Reading a two-helix binder against superoxide dismutase

One proline, exposed on a surface loop and followed at once by a second, gives this site its character: a rigid, greasy bump among polar and charged neighbors. The target is superoxide dismutase [Cu-Zn] from Gammaproteobacteria, an enzyme that disposes of superoxide. The binder is a 64-residue miniprotein. Structures and outcomes here are all computed: a model predicts how well each design binds, and nothing has been measured.

Target sequence: MKMRIYLGLLTLLAGQLLRAEVLTVDLHNIDDRGVGTGLGSLTFSERSGGLLIQHELGRLPPGAHGFHLHENPSCDPGEKDGAVQPGWSAGNHYDPAKSDRHEGPQGTGHLGDLPILNVDEAGRAIGAVTAPRLKMSDLKGRAVIIHAGSDTYSDEPEKGGGGGARIACGVIQ
Starting binder sequence: MLTRYQRSMLRAFAFYVRLYLDSPSDDLRNYLRRMYNSMFAGRSDTPSDREFRRRMEELIRQVQ

In silico complex, binder last:
Amino acid sequence: MKMRIYLGLLTLLAGQLLRAEVLTVDLHNIDDRGVGTGLGSLTFSERSGGLLIQHELGRLPPGAHGFHLHENPSCDPGEKDGAVQPGWSAGNHYDPAKSDRHEGPQGTGHLGDLPILNVDEAGRAIGAVTAPRLKMSDLKGRAVIIHAGSDTYSDEPEKGGGGGARIACGVIQ
Amino acid sequence: MLTRYQRSMLRAFAFYVRLYLDSPSDDLRNYLRRMYNSMFAGRSDTPSDREFRRRMEELIRQVQ
């Protein structure tokens, strides 16, 4: 009697634990009309040093790109200063502490500020970065955005690290 | 004289034009044309904006 009940509970618990360990998000190019061509995916998992973000992406401009978790689960365009901007409905960088500072992945600013995403000369980003302050519980209800330019990890000389236009996005459900 | 924003957008645009020329597709052509058109909405006509427009026009002419 006790052995059969225990076995059933262990099976259910193991199944639930396995489902909670990994989250995959598809990324797409974005423009002023919304979501476009798929670029590949990100895979999130917890590690002892923070949140591991594995990426297998293509069709991105070579170089370093600003890479951030944004507060809203939308990749839709929005209006800024009288002009339609791609991905603007995602809102600002995820900042639950309301720090209002852009200080990179290891600072005390926006929690959604991730390590720079590096794209090789073939337009591929295949590898991983670690976000030391981020947890799986921070992801649901947000969007991930890749910017056209790099990231200074500072609000100087430009606010938000200077990455500029939003060129890729994925909703985290 | 180009801004940091304009330089990053030119690099991105030039990359997608190169992809198009290597392997043309309707999806990529449409993406390039929308990206081109979105860069000038609501903009002023500064000297840097005119140079940016000229460079973008040179690139988009390669997209058939």
């Amino acid at each position: 009697m006790k052995m059969r009940i225990y076995l059933g509970l262990l099976t259910l618990l193991a199944g639930q634990l396995l489902r909670a360990e990994v989250l995959t998000v598809d990324l797409h190019n974005i423009d002023d009309r919304g979501v476009g061509t798929g670029l590949g995916s990100l895979t999130f998992s917890e590690r002892s040093g923070g949140l591991l973000i594995q990426h297998e992406l293509g069709r991105l401009p070579p170089g370093a790109h600003g890479f951030h978790l944004h507060e809203n689960p939308s990749c839709d365009p929005g209006e800024k200063d009288g002009a339609v901007q791609p991905g603007w409905s995602a809102g600002n960088h995820y900042d639950p502490a309301k720090s209002d500072r852009h200080e990179g992945p290891q600072g005390t600013g926006h929690l959604g500020d991730l390590p720079i995403l590096n794209v090789d000369e073939a337009g591929r980003a295949i590898g991983a970065v670690t976000a030391p302050r981020l947890k799986m519980s921070d992801l649901k209800g947000r969007a991930v955005i890749i910017h056209a330019g790099s990231d200074t990890y500072s609000d100087e000389p430009e606010k938000g690290g200077g990455g500029g236009a939003r060129i890729a996005c994925g909703v985290i459900q | 004289m180009l801004t940091r924003y304009q330089r990053s957008m030119l690099r991105a645009f030039a990359f997608y034009v190169r992809l198009y020329l290597d392997s043309p597709s309707d999806d990529l052509r449409n993406y390039l044309r929308r990206m081109y058109n979105s860069m000038f909405a609501g903009r002023s006509d500064t000297p840097s904006d005119r140079e940016f427009r000229r460079r973008m026009e040179e690139l988009i002419r390669q997209v058939q």

In the starting model, two binder helices meet the target. On helix 1, Phe15 lies against the target's Arg59, Leu60, Pro61, Pro62 and Gly123, with Ala12 and Tyr16 also at Pro61. Tyr16 hydrogen-bonds to Asn29 and to the backbone of Arg59, and Arg4 forms a salt bridge with Glu158. On helix 2, Tyr31 covers Asn29 and Asp31, while Arg34 forms a salt bridge with Asp31. Each mutant below is compared with the incumbent, the best design so far, which at first is this one.

What happens when helix 1 takes tyrosine 5 to glutamate and helix 2 takes phenylalanine 40 to leucine?
Prediction: computed binding goes up, and both changes are carried forward. Tyr5 lies on the target's Gly164 and Ala165; Glu5 keeps only Gly164. Residue 40 has no lasting target contact before or after. Elsewhere, Ser38 gains a backbone hydrogen bond to Gln85 and a contact with Pro86, and Arg34 reaches Asp32, while Ser8 leaves Ala148. The contacts at the two changed positions don't explain the gain.

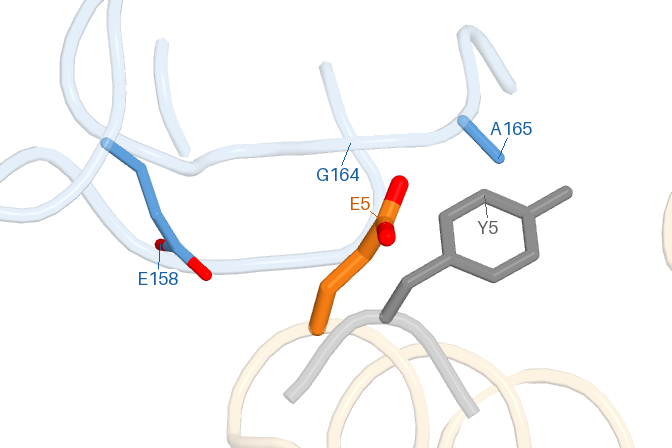
Tyrosine 5 to glutamate, with the old side chain in gray, the new one in orange and the target's Glu158, Gly164 and Ala165 in blue. Here and below, any dashes link polar atoms that lie close in one sampled model; the discussion ignores those that don't recur across predictions.

What if two tyrosines change, tyrosine 16 to valine on helix 1 and tyrosine 31 to phenylalanine on helix 2?
Prediction: predicted binding is sharply reduced, so the incumbent stays. Tyr16 hydrogen-bonds to the target's Asn29 and to the backbone of Arg59 and touches Pro61; Tyr31 covers Asn29 and Asp31. The model finds no reliable placement for this mutant, so its new contacts can't be read. One likely factor is that valine's side chain cannot hydrogen-bond, but the two changes are not separated.

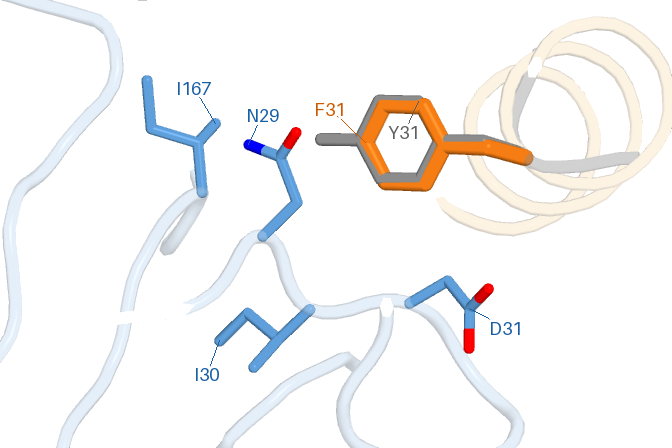
Tyrosine 31 to phenylalanine, laid onto the earlier design's pose, near the target's Asn29, Ile30, Asp31 and Ile167.

How does the design respond to arginine 4 to valine, near the start of helix 1, with alanine 41 to glycine in the loop after helix 2?
Prediction: the pair is disfavored by the calculation, and the incumbent is kept. Arg4 forms a salt bridge with the target's Glu158, and Val4 holds nothing there, probably because it has no charge to offer. Ala41 only grazes Ala83 and Gln85, and Gly41 loses even that. The backbone hydrogen bond from Ser38 to Gln85 also goes.

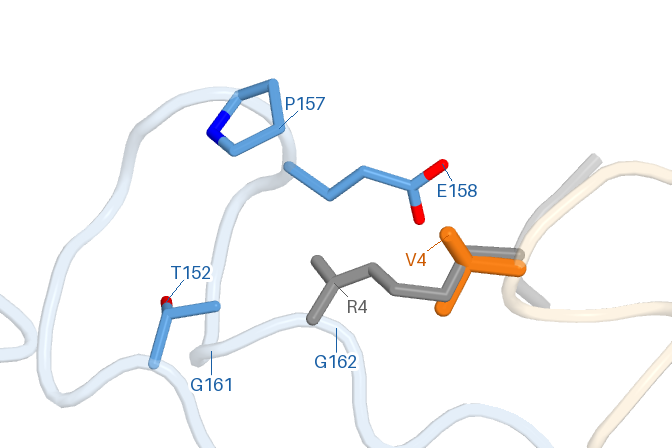
Arginine 4 to valine, near the target's Thr152, Pro157, Glu158, Gly161 and Gly162.

What do phenylalanine 15 to tyrosine, at the proline loop, and arginine 34 to glutamate, on helix 2, do together?
Prediction: computed binding goes down by a large margin, and neither change is kept. Phe15 rests on the target's Arg59, Leu60, Pro61 and Pro62. Arg34 pairs with Asp31, though it also sits close to the like-charged Arg33. The mutant has no trustworthy pose. Glu34 would set a negative charge against Asp31, a plausible part of the loss, but the share due to Tyr15 is unknown.

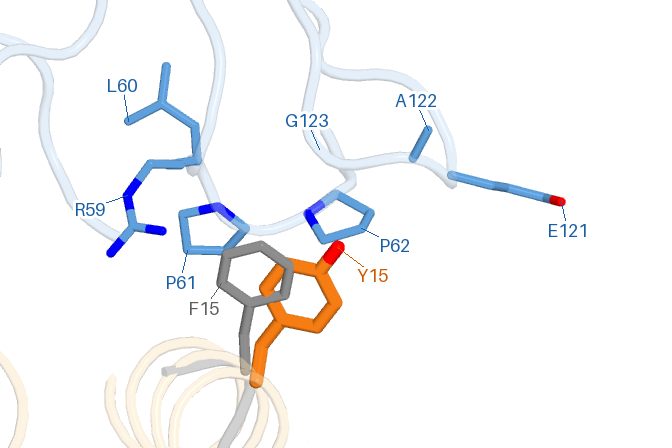
Phenylalanine 15 to tyrosine, laid onto the earlier design's pose, near the target's Arg59, Leu60, Pro61, Pro62, Glu121, Ala122 and Gly123.

On helix 2, what follows from leucine 28 to phenylalanine with tyrosine 31 to glutamate?
Prediction: predicted binding is reduced, and heavily; the incumbent stands. Phe28 does gain something, settling on the target's Arg59 where Leu28 has only a slight touch. Glu31, however, gives up Asn29 and Asp31 and hydrogen-bonds to Thr37 instead. Ser38 loses its backbone bond to Gln85, and Arg34 leaves Asp32. A negative side chain near Asp31 probably suits the site poorly.

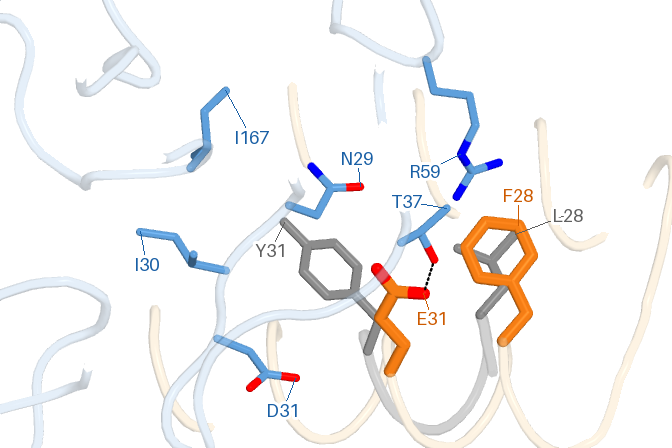
Tyrosine 31 to glutamate and leucine 28 to phenylalanine, near the target's Asn29, Ile30, Asp31, Thr37, Arg59 and Ile167.

Still on helix 2, what if arginine 34 to aspartate is joined by serine 38 to glycine?
Prediction: the calculation strongly disfavors this mutant, which is set aside. Arg34 holds the target's Asp31 by a salt bridge and also touches Asp32 and Arg33. Ser38 touches Pro86 and uses its backbone to hydrogen-bond to Gln85. No dependable pose emerges for the mutant. As with Glu34, an acid here would face Asp31 with like charge, though Gly38 may matter too.

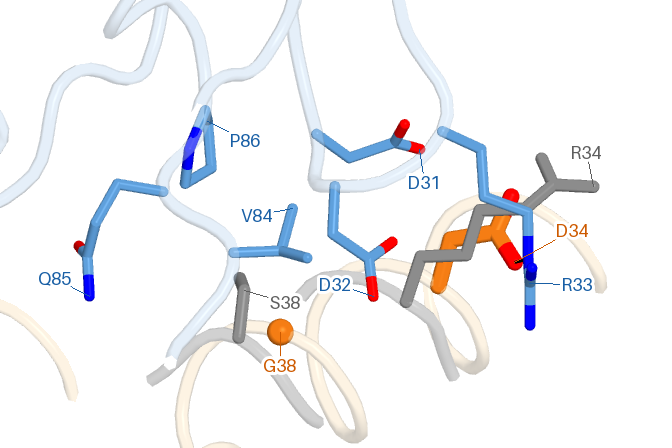
Arginine 34 to aspartate and serine 38 to glycine, near the target's Asp31, Asp32, Arg33, Val84, Gln85 and Pro86.

What is the effect of alanine 12 to valine on helix 1 with tyrosine 31 to glutamine on helix 2?
Prediction: predicted binding is essentially unchanged, and the incumbent is retained. Ala12 touches only the target's Pro61, while Val12 also reaches Ala148 and Ile167. Gln31 gives up the broad contact with Asn29 and Asp31 for a hydrogen bond to Asn29. Perhaps the added nonpolar contact at 12 offsets a loss at 31, but the pair cannot show this.

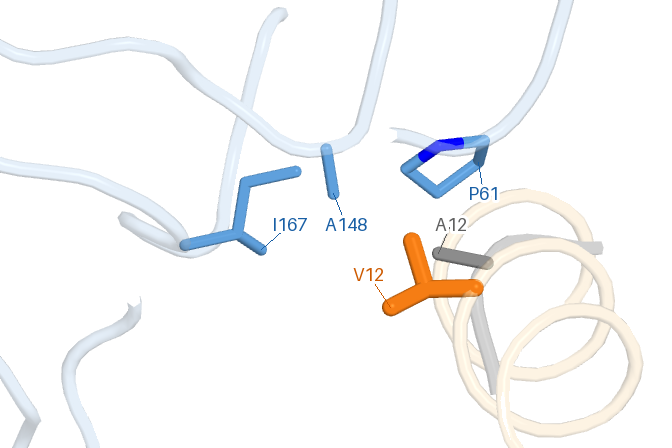
Alanine 12 to valine, near the target's Pro61, Ala148 and Ile167.

What does a larger aromatic do at the proline loop, phenylalanine 15 to tryptophan, alongside methionine 39 to lysine on helix 2?
Prediction: computed binding goes down, and the incumbent remains. Trp15 keeps the target's Arg59, Leu60, Pro61 and Pro62 and adds Gly123. Lys39, like Met39, only brushes Ala165. Meanwhile Met9 leaves Ala165, and Ser38 loses its backbone bond to Gln85. A charged lysine beside nonpolar Ala165 is a likely weak point, since the contacts of Trp15 look sound.

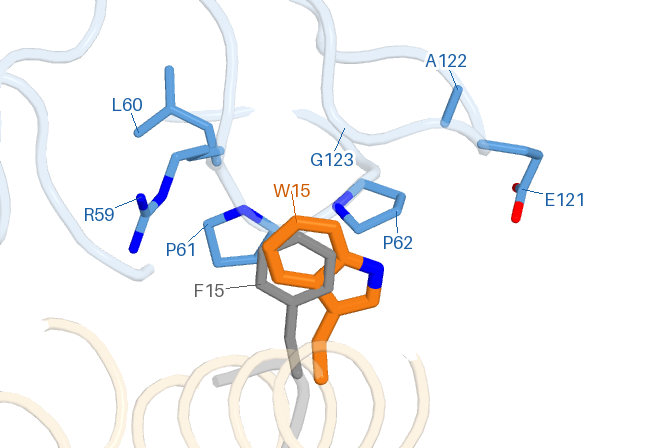
Phenylalanine 15 to tryptophan, near the target's Arg59, Leu60, Pro61, Pro62, Glu121, Ala122 and Gly123.

And with phenylalanine 15 to leucine instead, plus serine 38 to methionine?
Prediction: predicted binding is reduced by a wide margin, so nothing is carried over. Phe15 spans the target's Arg59, Leu60, Pro61 and Pro62; Ser38 sits at Pro86 and bonds to Gln85 through its backbone. The model cannot place the mutant with confidence. Leu15 is nonpolar but lacks an aromatic ring, which may cost contact with the prolines. Met38 could equally be at fault.

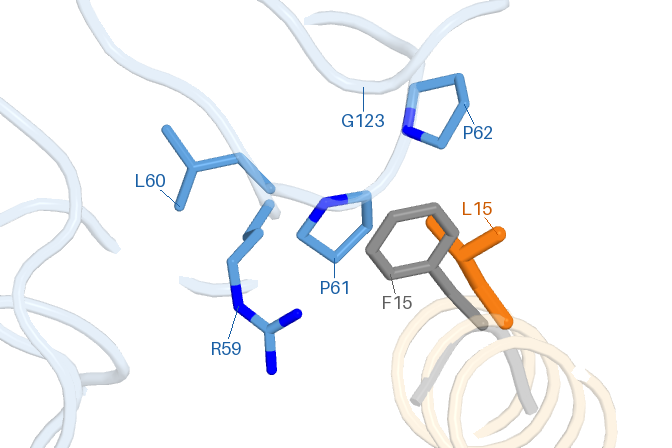
Phenylalanine 15 to leucine, laid onto the earlier design's pose, near the target's Arg59, Leu60, Pro61, Pro62 and Gly123.

How does phenylalanine 15 to tryptophan fare when paired with tyrosine 31 to glutamine?
Prediction: the pair is strongly disfavored by the calculation, and the incumbent holds. Trp15 again covers the target's Arg59, Leu60, Pro61, Pro62 and Gly123. Gln31 again swaps its contact with Asn29 and Asp31 for a hydrogen bond to Asn29. The backbone bond to Gln85 now comes from Ala41 rather than Ser38. Losing the aromatic ring at 31 may be costly here, where Val12 is absent.

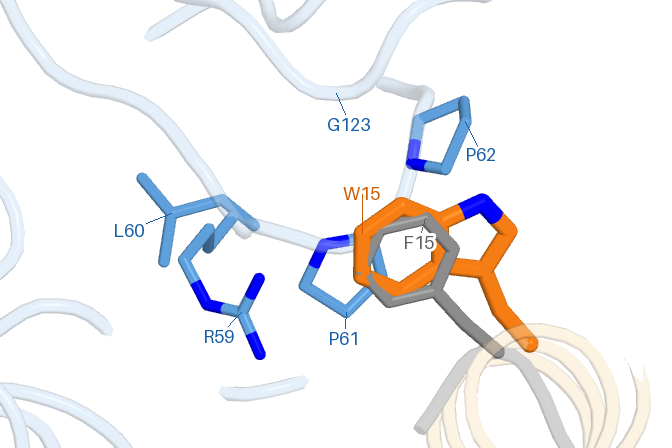
Phenylalanine 15 to tryptophan, near the target's Arg59, Leu60, Pro61, Pro62 and Gly123.

What if phenylalanine 15 to tryptophan comes with methionine 39 to tyrosine?
Prediction: predicted binding is improved, and this mutant becomes the incumbent. Trp15 makes the same contacts as before, Gly123 included. Tyr39 rests firmly on the target's Ala165, which Met39 only brushes. Against the earlier mutant with Trp15 and Lys39, the only difference is residue 39, so beside Trp15 tyrosine is favored over lysine. An uncharged aromatic probably suits Ala165 better. How much Trp15 adds by itself stays open.

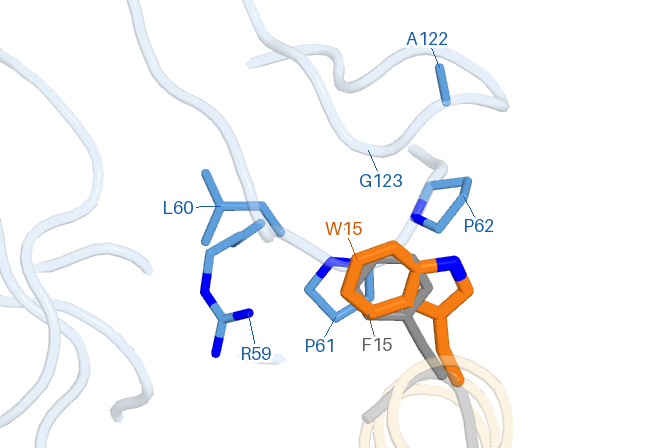
Phenylalanine 15 to tryptophan, near the target's Arg59, Leu60, Pro61, Pro62, Ala122 and Gly123.

Now what do glutamate 5 to leucine on helix 1 and arginine 34 to lysine on helix 2 bring?
Prediction: computed binding goes down steeply, and both changes are dropped. Glu5 has only light contact with the target's Glu158, Gly164 and Ala165, whereas Arg34 forms the salt bridge with Asp31. No reliable pose is available. Lysine keeps the positive charge, so charge alone does not explain the loss, and the blame cannot be divided.

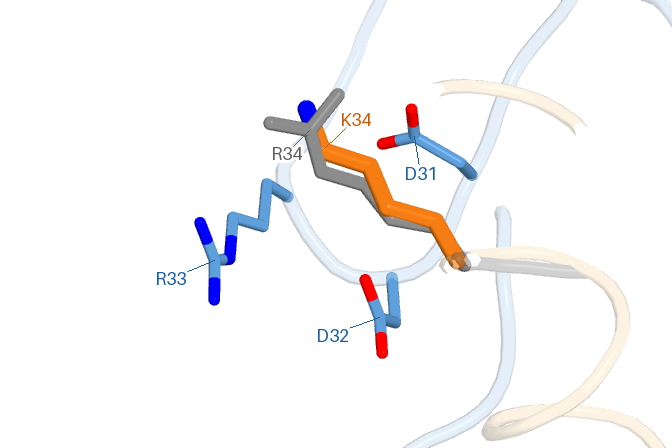
Arginine 34 to lysine, laid onto the earlier design's pose, near the target's Asp31, Asp32 and Arg33.

What becomes of the interface with serine 8 to alanine on helix 1 and tyrosine 31 to glutamate on helix 2?
Prediction: predicted binding is greatly reduced, and the incumbent is unchanged. Ala8 keeps only a light touch on the target's Ala148 and Gly149. Glu31 leaves Asn29 and Asp31 for a hydrogen bond to Thr37, as it does beside Phe28. Ser38 loses its backbone bond to Gln85, and Glu5 ends up near the like-charged Glu158. Negative charge near Asp31 again looks like a probable cost.

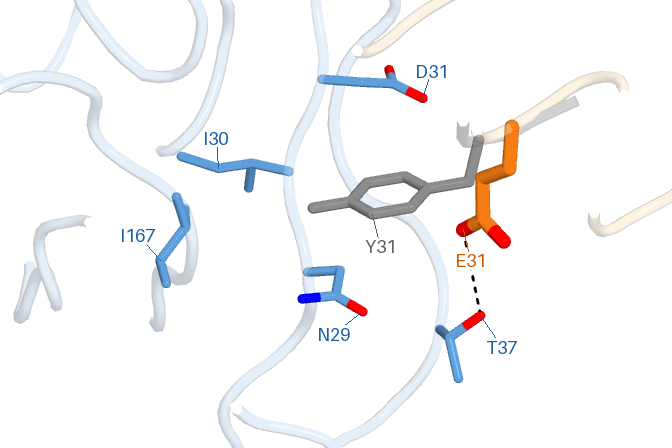
Tyrosine 31 to glutamate, near the target's Asn29, Ile30, Asp31, Thr37 and Ile167.

Next on helix 2, what about leucine 28 to tyrosine with tyrosine 31 to histidine?
Prediction: the mutant is disfavored by the calculation, and the incumbent stays in place. His31 looks good locally: it touches the target's Asn29, Ile30 and Asp31 and hydrogen-bonds to Asp31. Tyr28 makes only glancing contact with Asn29, Thr37 and Arg59. But Tyr16, itself unaltered, loses its hydrogen bonds to Asn29 and to the backbone of Arg59, which may outweigh the gain.

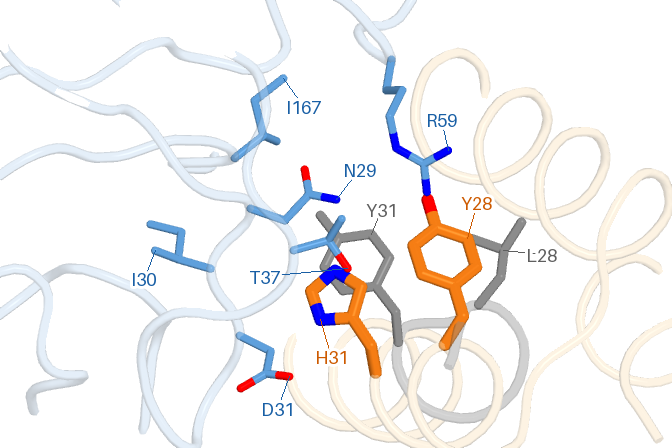
Tyrosine 31 to histidine and leucine 28 to tyrosine, near the target's Asn29, Ile30, Asp31, Thr37, Arg59 and Ile167.

Within helix 1, what do serine 8 to proline and alanine 12 to lysine do?
Prediction: computed binding goes down by a large amount, and neither change survives. Ser8 sits on the target's Ala148 and Ala12 on Pro61. The model offers no dependable pose for the mutant. Proline fits poorly inside a helix, so Pro8 may disturb the helix itself, but Lys12 is not tested apart from it.

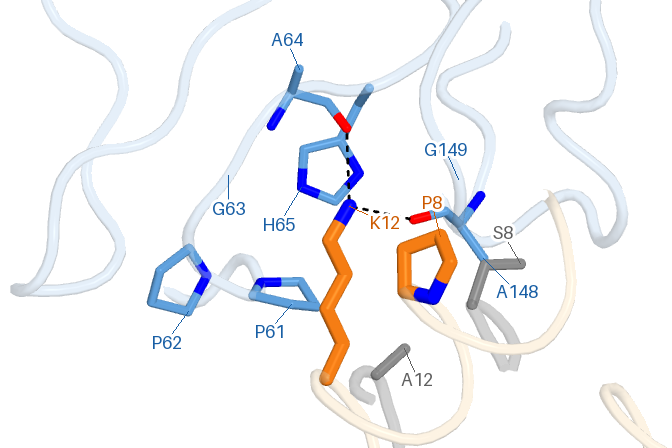
Alanine 12 to lysine and serine 8 to proline, near the target's Pro61, Pro62, Gly63, Ala64, His65, Ala148 and Gly149.

What results from alanine 12 to isoleucine together with tyrosine 39 to arginine?
Prediction: predicted binding is reduced severely, so the incumbent is kept. Ile12 holds the target's Pro61 and adds Ala148. Arg39 merely skims Pro86 and Ala165, where Tyr39 sits squarely on Ala165. Met9 also leaves Ala165, and Ser38 drops its backbone bond to Gln85. As with Lys39, a charged side chain seems a poor match for Ala165, though Ile12 is not cleared.

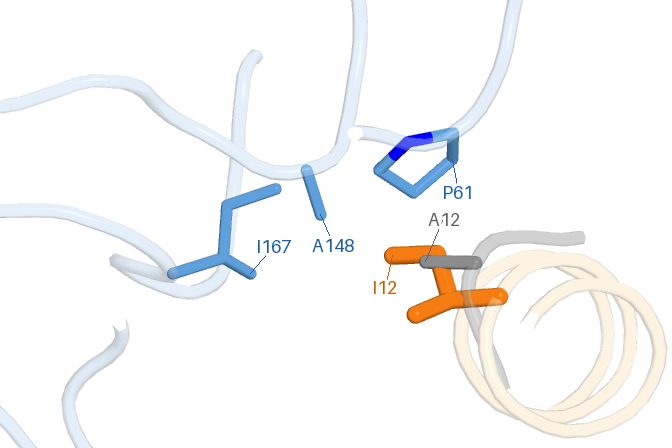
Alanine 12 to isoleucine, near the target's Pro61, Ala148 and Ile167.

And on helix 2, what of tyrosine 31 to asparagine with tyrosine 39 to serine?
Prediction: the calculation disfavors this pair strongly, and the incumbent stands. Tyr31 covers the target's Asn29 and Asp31, and Tyr39 covers Ala165. The mutant gets no confident placement. Both replacements are small and lack an aromatic ring, which probably costs contact at each spot, in shares that cannot be told apart.

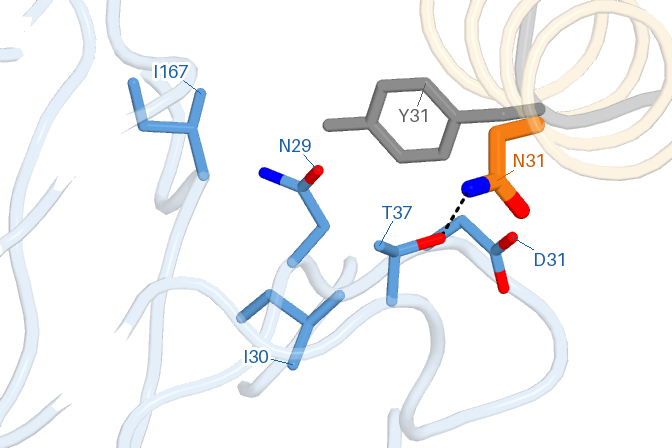
Tyrosine 31 to asparagine, near the target's Asn29, Ile30, Asp31, Thr37 and Ile167.

The overall best is therefore the incumbent with Glu5, Trp15, Tyr39 and Leu40. Its predicted binding is far better than that of the starting design.

Best binder sequence: MLTREQRSMLRAFAWYVRLYLDSPSDDLRNYLRRMYNSYLAGRSDTPSDREFRRRMEELIRQVQ

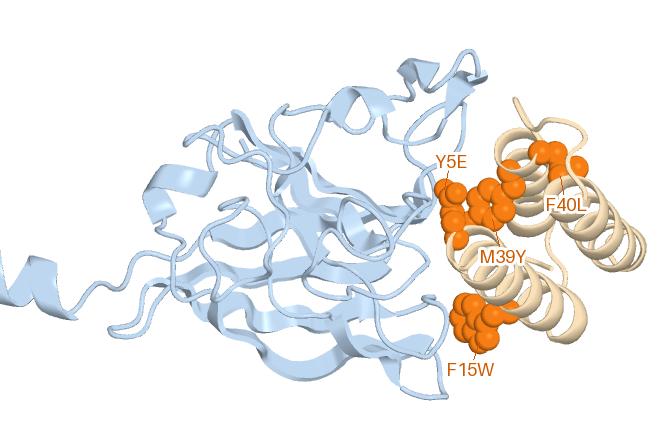
The whole final complex, with the target in pale blue, the binder in pale orange and the side chains that differ from the start as orange spheres.

What does this target want from a binder? At the proline loop, the predictions favor a large aromatic at 15: tryptophan appears in the best design, though also in two weaker mutants, and tyrosine and leucine fail in company. Next to it, position 12 tolerates valine in one pairing; isoleucine and lysine come only in poor ones. Tyr16 is best left to its hydrogen bonds, a lesson from one paired mutant.

Near Asn29 and Asp31, Tyr31 is the safest choice. Glutamate does badly in both its pairings, and glutamine holds level in only one of two. Arg34 pairs with Asp31, and its replacement by glutamate, aspartate or lysine always accompanies a large predicted loss, though never alone. Arg4 likewise appears worth keeping opposite Glu158.

At Ala165, position 39 favors tyrosine; lysine, arginine and serine all appear in weaker mutants. Ser38 also merits care, since its backbone bond to Gln85 vanishes in many of the disfavored designs. Above all, avoid acids facing Asp31, charge against Ala165 and, probably, proline within helix 1.